# Substitutions in a minibinder against a YdhG-like protein

The target is a YdhG-like domain-containing protein from Rhodobacterales, and the sequence used may represent a single domain.

Target sequence: MAISGVEQDAIIERLDGIIRQAVPEVETLPKYGGTLYTLRPSEKEGQFCGIFPYKDHVQIAFSNGTALEDPKRVLSGTGKFRRHINFSDLQAIPPETLAELIVDAVQYSRSQDAKLLKRDIGPAPHNGPLGRAKNAPF

Starting minibinder, 86 residues: SEAIEEFLEALERAAKRTYERALRELERSGSKDFEEVKELYETFRDEFKELLKEAEDEGEDEEEDIAQRAESSLRYFIRLVRRLLQ

This is the structural model for those sequences.
Amino acid sequence: MAISGVEQDAIIERLDGIIRQAVPEVETLPKYGGTLYTLRPSEKEGQFCGIFPYKDHVQIAFSNGTALEDPKRVLSGTGKFRRHINFSDLQAIPPETLAELIVDAVQYSRSQDAKLLKRDIGPAPHNGPLGRAKNAPF
Amino acid sequence: SEAIEEFLEALERAAKRTYERALRELERSGSKDFEEVKELYETFRDEFKELLKEAEDEGEDEEEDIAQRAESSLRYFIRLVRRLLQ
């Protein structure tokens, strides 16, 4: 069932607030009819999540969702990188769980930024948690 | 995989029809908004290319998410173009 524009706006505002509280320095880019949240707008690696207002729900998606700890198993998706959560009810948003996922996503993104800035030192040649760096970006 | 690519191409054709109609209407009215419509269409085209590449690279399990983002991209483009034509 489609949700009203008022319901969409409420969910978007709540999710945006959770993100901005966790990441006060965050920047945004419009994309796909929604909003991408990024630490570095000129680099795809800076993009850590997005909010997309679809007809039946508002989606929050994590660009590197497969790298996040998800102990409460709230993330959906089966792709190589992207995971998401869909909301059609403002009251269903779990603010503490989302804040934890957002902090983890930001820490992952910052660890990629630090490696990019220090890559002349280079990581050890091994397949660590960063082993998907050879895949094409979004 | 083949179905998602056909879906995306259908959305691209719809965007192109909207774009071409908008250009004709702006020419007829004497409006100078051609550059804005062109920029909106270029943004849609860039997003379309990214989604098509994802459809080629990701497994079929991501196709619903790709389709939803593509539809959202098209609806946003159409909405902004309609606003410029008023």

The site combines strands and loops, chiefly target residues Pro30 to Gly34, Phe52 to Lys55 and Thr78 to Arg82. Helices 2 and 3 of the binder lie against it. All structures are computed, and every verdict on binding comes from a predicted interface rather than a measurement.

Each variant is compared with the baseline, the best design up to that point. Substituted residues belong to the binder, and their contact partners to the target.

## Contacts around target Tyr32

The first variant is Glu47Pro/Asp61Thr. In helix 2, Glu47 packs against Lys31 and Tyr32 and hydrogen-bonds to the Tyr32 backbone, while Asp61 in helix 3 grazes Thr78. The modelled interface deteriorates sharply. Thr61 gains a hydrogen bond to Thr78, but Pro47 keeps only the packing and probably strains its helix.

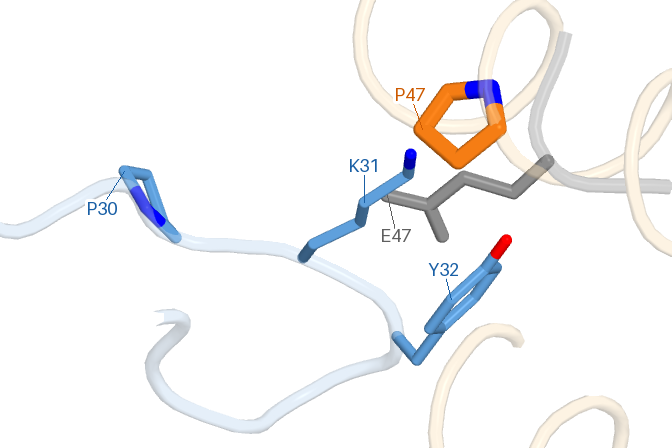
Glu47Pro beside target Pro30, Lys31 and Tyr32, with the old side chain gray, the new one orange and target residues blue. Here and below, any dashes link polar atoms that lie close in one sampled model; the discussion ignores those that don't recur across predictions.

Glu50Met/Gln68Leu/Arg69Met removes a salt bridge to Lys31 and a hydrogen bond to Tyr32 (Glu50), and alters residues resting on Tyr54 (Gln68) and on Tyr32 and Arg82 (Arg69). The modelled interface deteriorates. Leu68 stays on Tyr54 and Met69 reaches Phe52, but Met50 only brushes Tyr32. The lost charge pair may outweigh the new packing.

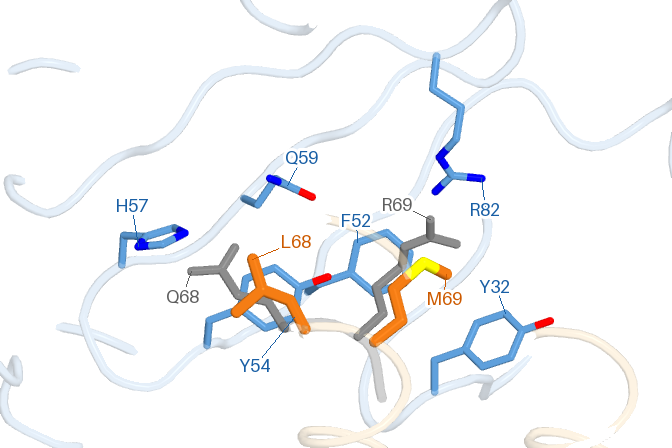
Arg69Met and Gln68Leu with target Tyr32, Phe52, Tyr54 and Arg82.

In Arg69Ile/Tyr76His, the outgoing arginine lies on Tyr32 and near the like charge of Arg82, and the tyrosine covers Gly33. Here too the modelled interface deteriorates. His76 still meets Gly33, while Ile69 packs on Tyr32 alone, so relief from repulsion may not repay the reduced contact.

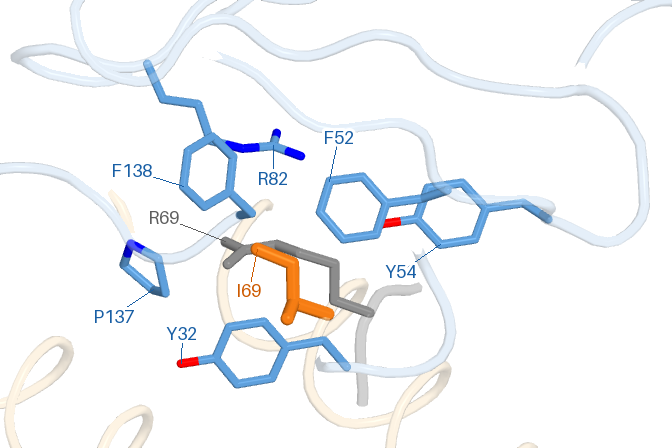
Arg69Ile among target Tyr32, Phe52, Tyr54 and Arg82.

## The periphery and the Thr78 to Arg82 loop

Asp33Ala/Asp57Glu changes a loop residue with no steady target contact and a helix 2 residue that skims Lys80. The modelled interface improves, and both substitutions enter the baseline. The contacts are unchanged at these positions and do not explain the gain.

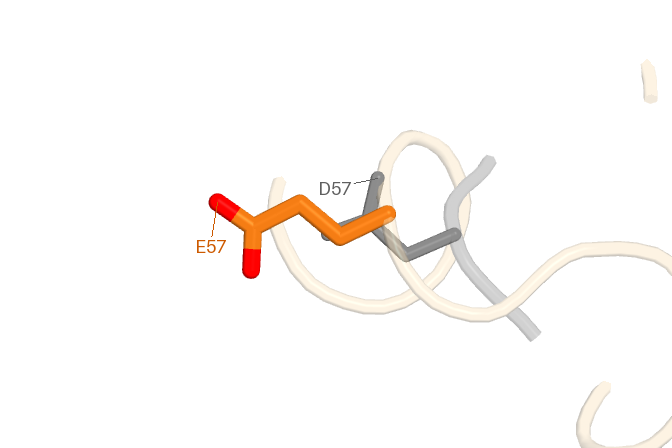
Asp57Glu, with no target residue near enough to be drawn.

Glu58Ser/Gln68Thr shortens side chains that pack on Phe81 and Tyr54, respectively. The result is a deterioration of the modelled interface. Thr68 retains Tyr54, but Ser58 leaves Phe81 and the binder shifts, gaining hydrogen bonds to Thr78 while losing the one from Glu47 to Tyr32. The Phe81 contact may help hold this pose.

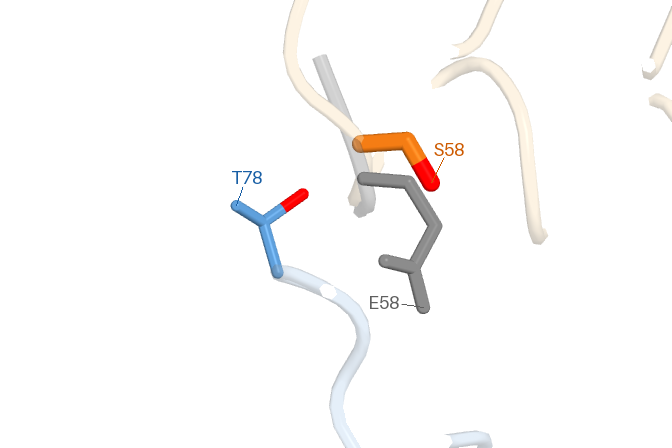
Glu58Ser near target Thr78, with the old binder laid onto the new pose.

Asp61Ser/Glu62Gln neutralizes two helix 3 acids. The backbone of Asp61 hydrogen-bonds to Thr78, and Glu62 lies on Gly79 and bonds to the Lys80 backbone. The modelled interface is essentially unchanged, and the baseline stands. Only the Lys80 bond disappears, suggesting that it contributes little here.

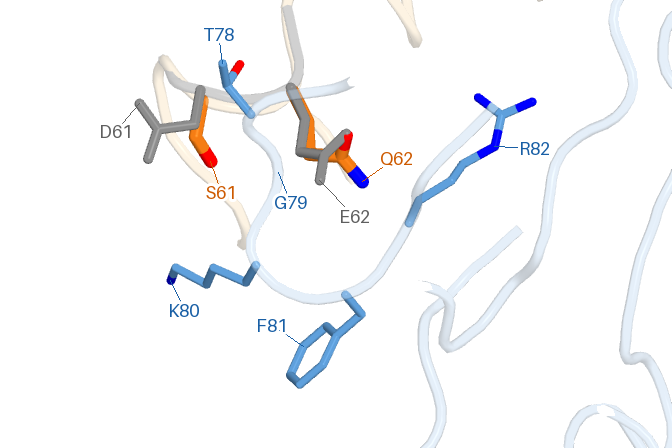
Glu62Gln and Asp61Ser along target Thr78 to Arg82.

## Between target Tyr32 and Arg82

Glu50Met/Asp65Leu replaces the partner of Lys31 and Tyr32, along with an aspartate in light contact with Gln59 and Arg82. A large deterioration of the modelled interface follows. Leu65 packs on Arg82 and binder Glu62 pairs with it, but binder Arg69 loses that contact. Met50 again forms no salt bridge, a plausible cost.

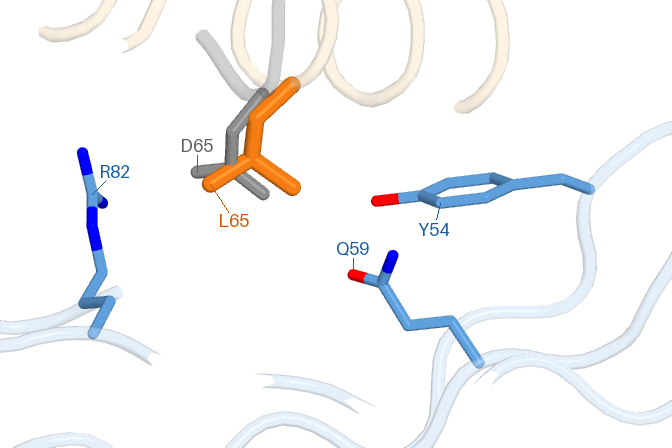
Asp65Leu with target Tyr54, Gln59 and Arg82.

Leu51Glu/Ser73Ala alters two residues, one per helix, that both pack on Tyr32. The modelled interface deteriorates severely, and no reliable pose emerges. Placing a charge where leucine covered the aromatic ring is a likely cause, although the alanine may contribute.

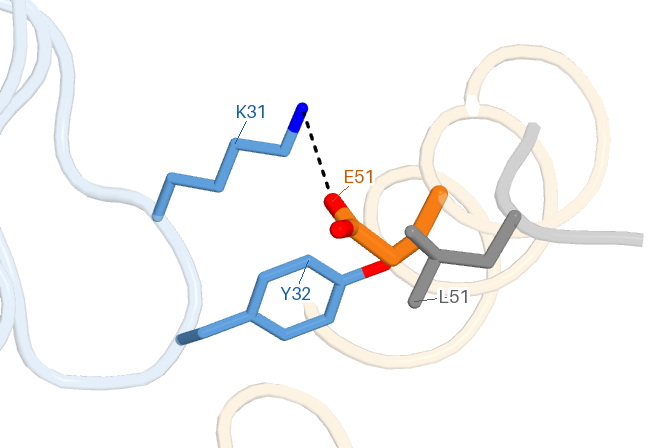
Leu51Glu beside target Lys31 and Tyr32.

Leu51Pro/Glu54Leu/Arg69Val changes two Tyr32 contacts, Leu51 and Arg69, and removes the salt bridge from Glu54 to Arg82. The modelled interface deteriorates greatly, leaving the binder's placement uncertain. Proline may disrupt helix 2, and neither leucine nor valine can pair with a charge.

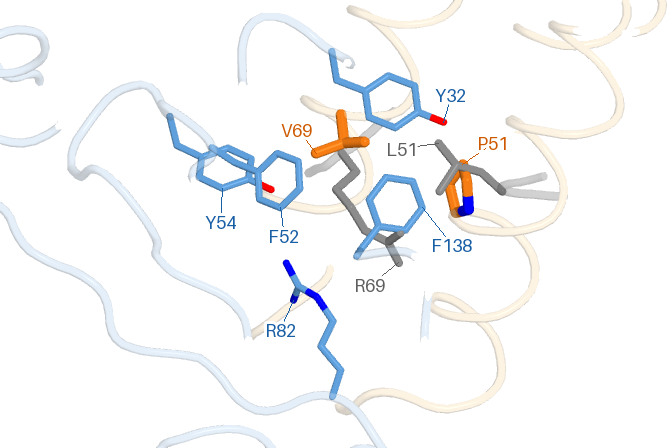
Arg69Val and Leu51Pro with target Tyr32, Phe52, Tyr54 and Arg82.

In Glu58Leu/Asp65Gln/Arg69Tyr, the original residues respectively pack on Phe81, graze Gln59 and Arg82, and lie against Tyr32 and Arg82. Deterioration of the modelled interface is marked. Tyr69 contacts Tyr32, Phe52, Tyr54 and Phe138, and Gln65 hydrogen-bonds to Gln59, but Leu58 leaves Phe81. Removing two acids near a basic loop may cost more than the aromatic packing returns.

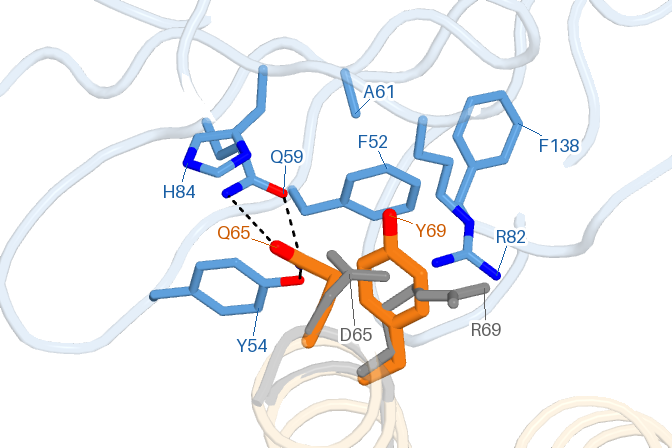
Arg69Tyr and Asp65Gln with target Phe52, Tyr54, Gln59, Arg82 and Phe138.

Glu54Thr/Glu62Leu removes the acid paired with Arg82 and the one contacting Gly79 and the Lys80 backbone. The modelled interface deteriorates. Thr54 only skims Pro137 and Phe138, Leu62 hardly meets Gly79, and binder Arg69 loses Arg82. The loop appears to prefer polar partners.

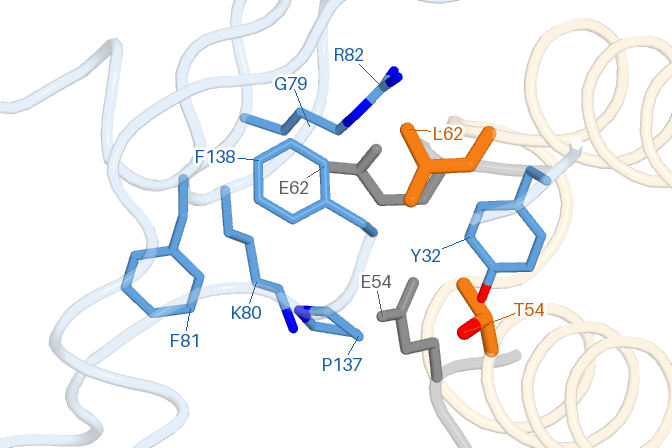
Glu62Leu and Glu54Thr with target Gly79 to Arg82, Pro137 and Phe138.

## Helix 3 and the aromatic surface

Gln68Asp/Arg69Leu/Ser72Asn changes Gln68 on Tyr54, Arg69 on Tyr32 and Arg82, and Ser72, which touches Tyr54 and hydrogen-bonds to the Tyr32 backbone. The modelled interface improves, and all three are carried forward. Asp68 and Asn72 preserve their predecessors' contacts, while Leu69 packs on Tyr32 and Phe52. Binder Glu62 gains a salt bridge to Arg82 and a bond to the Phe81 backbone, and Asp65 settles against Arg82. Leucine plausibly suits the rings and removes repulsion, but its effect is not isolated.

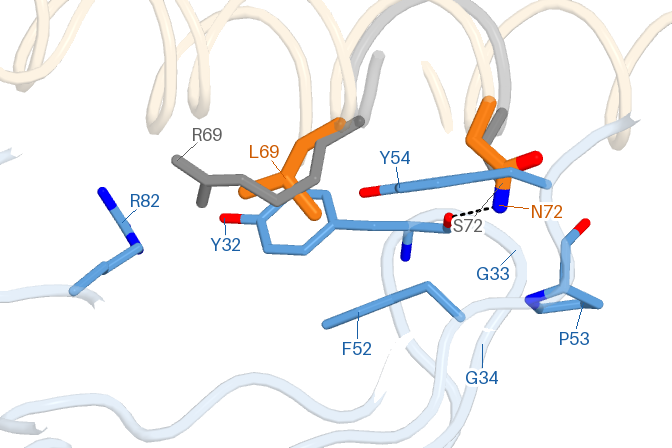
Arg69Leu and Ser72Asn with target Tyr32, Phe52, Tyr54 and Arg82.

Glu47Leu/Glu58Arg/Asp65Tyr replaces acids that contact Lys31 and Tyr32, graze Phe81, and pack on Arg82, respectively. The modelled interface deteriorates steeply. Leu47 loses the Tyr32 backbone bond, Arg58 approaches positive Lys44 and Arg82, and Tyr65 spreads over Phe52, Ala61 and Arg82. The binder moves and Glu62 loses its bonds to the loop backbone, perhaps through repulsion and crowding.

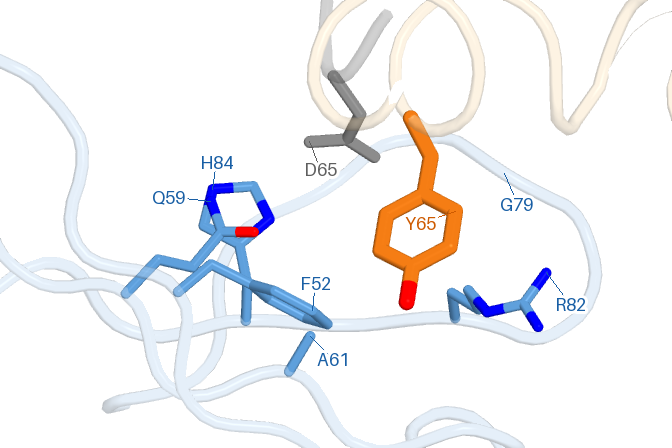
Asp65Tyr with target Phe52, Ala61, Arg82 and His84.

Asn72Gln/Arg75Gly lengthens the residue contacting Tyr54 and the Tyr32 backbone, and removes a side chain skimming Pro53, Tyr54 and Lys55. The modelled interface undergoes a large deterioration. Gln72 adds Phe52 packing and a Tyr54 hydrogen bond, but Gly75 makes no steady contact, and in the shifted pose binder Glu54 loses Arg82. Glutamine may displace the helix, or glycine may loosen it.

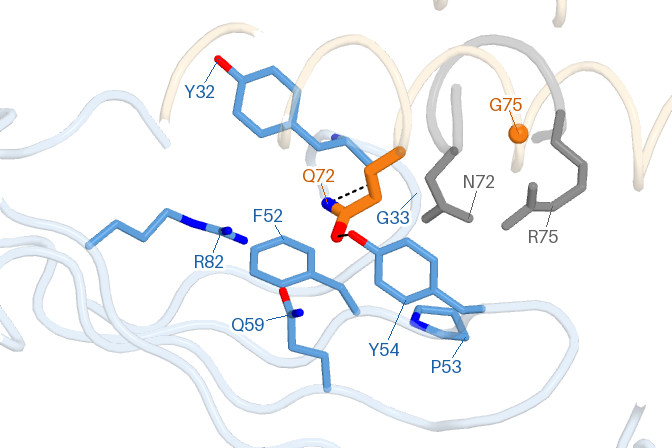
Asn72Gln and Arg75Gly with target Tyr32, Phe52, Pro53 and Tyr54.

## The Lys31 and Tyr32 edge and its surroundings

Glu47Val/Asp68Val/Ser73Ile puts β-branched residues in place of Glu47 on Lys31 and Tyr32, Asp68 on Tyr54 and Ser73 on Tyr32. The modelled interface deteriorates drastically, with no dependable pose. Valine cannot supply the side-chain hydrogen bond of Glu47, and isoleucine may crowd Tyr32.

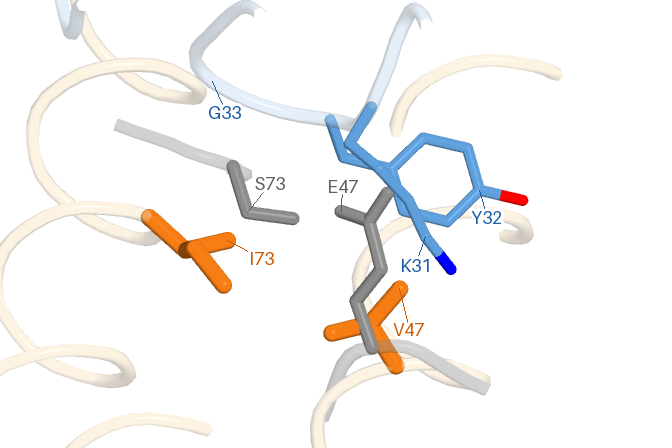
Glu47Val and Ser73Ile beside target Lys31, Tyr32 and Gly33.

Glu47Arg/Glu50Asp changes both glutamates that contact Lys31 and hydrogen-bond to Tyr32. The modelled interface again deteriorates heavily, and the pose is unresolved. Arginine would bring a positive charge beside Lys31, which seems more disruptive than shortening an acid.

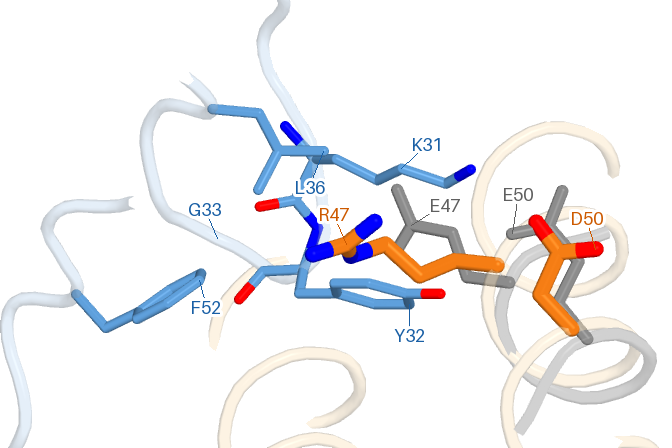
Glu50Asp and Glu47Arg near target Lys31 and Tyr32, with the variant laid onto the earlier design's pose.

Leu51Gln/Glu58Asp replaces the leucine on Tyr32 and a glutamate at the edge of Phe81. The modelled interface deteriorates. Gln51 packs on and hydrogen-bonds to Tyr32, and Asp58 pairs with Arg132, but binder Glu62 loses its Arg82 salt bridge. That loss, or a more polar cover for Tyr32, may be responsible.

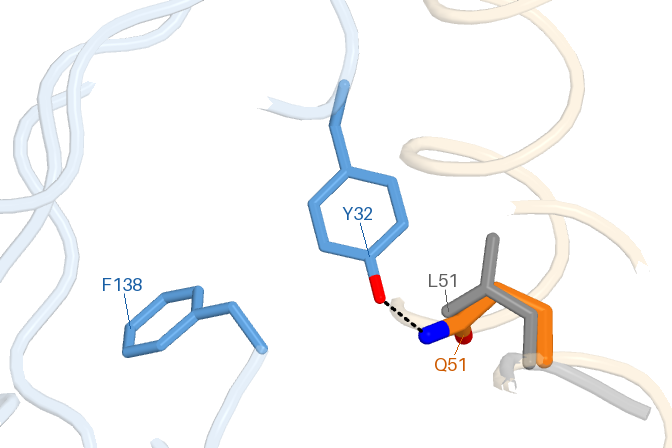
Leu51Gln with target Tyr32 and Phe138.

In Glu47Ala/Asp61Asn/Tyr76Thr, the outgoing residues contact Lys31 and Tyr32, brush Thr78 to Lys80, and cover Gly33, respectively. The outcome is deterioration of the modelled interface. Asn61 packs on Lys80 with a backbone-to-backbone hydrogen bond, and Thr76 still meets Gly33. Ala47 packs but lacks the Tyr32 backbone bond, a possible cause.

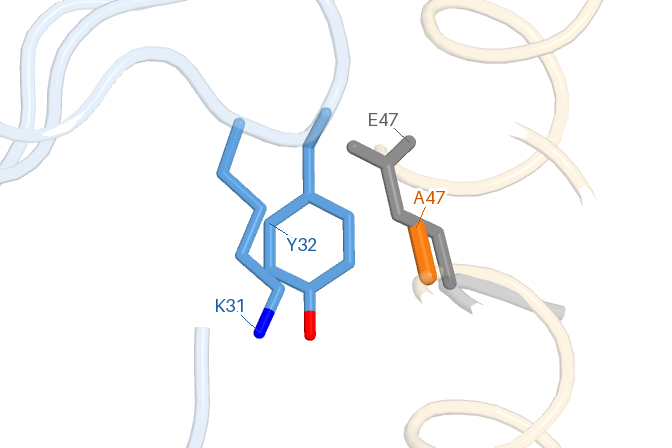
Glu47Ala beside target Lys31 and Tyr32.

Lys32Glu/Glu50Asp reverses a loop charge with no steady target contact and shortens the acid bonded to Lys31 and Tyr32. The modelled interface improves, and both substitutions are kept. Asp50 retains the salt bridge without the Tyr32 hydrogen bond, and Glu32 makes no lasting contact. The contacts leave the gain unexplained, although a more negative binder may suit this basic site.

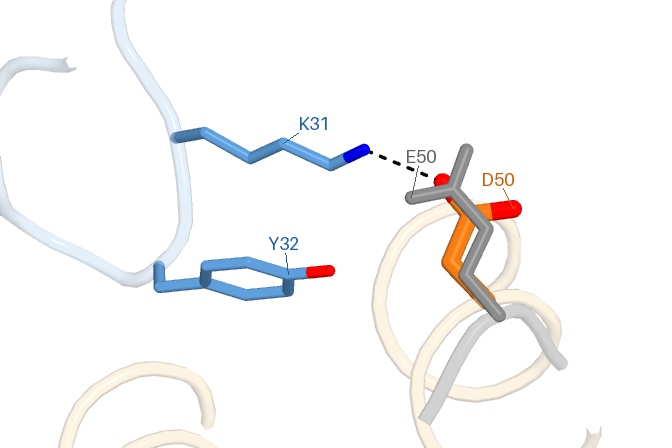
Glu50Asp beside target Lys31 and Tyr32.

## The complete interface

The best design carries Lys32Glu/Asp33Ala/Glu50Asp/Asp57Glu/Gln68Asp/Arg69Leu/Ser72Asn. Its interface is confidently predicted and greatly improved over that of the starting model.

Final sequence: SEAIEEFLEALERAAKRTYERALRELERSGSEAFEEVKELYETFRDEFKDLLKEAEEEGEDEEEDIADLAENSLRYFIRLVRRLLQ

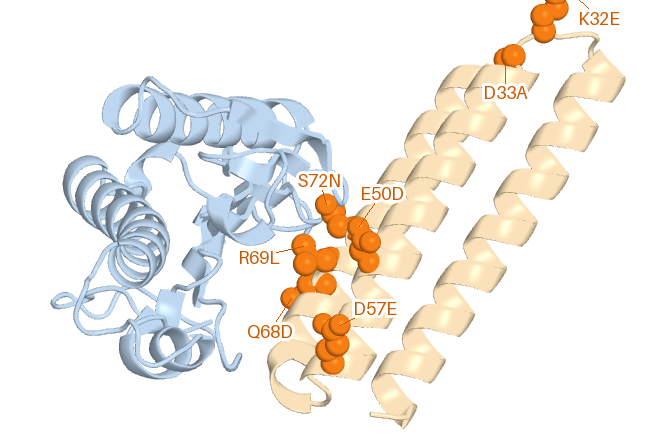
The final complex, with the target pale blue, the binder pale orange and side chains that differ from the start as orange spheres.

Because substitutions were made in groups, preferences at single positions are inferences. Around target Tyr32, the predictions favor binder Leu51 and a small Ser73 against the ring, with Glu47 and Asn72 hydrogen-bonding to the backbone. Every variant replacing Glu47 or Leu51 fares worse. Leucine at 69 spans target Tyr32 and Phe52, while binder Asp68 rests on Tyr54 and Tyr76 on Gly33.

The target's basic residues favor acids: binder Asp50 for Lys31, and Glu54, Glu62 and Asp65 around Arg82. At position 50, the salt bridge appears to matter more than the Tyr32 hydrogen bond.

The predictions disfavor proline or glycine within the contact helices, added positive charge near target Lys31 or Arg82, and hydrophobic replacements for the interface acids. They also disfavor bulkier side chains that gain local contacts while displacing the binder from its hydrogen bonds and salt bridges.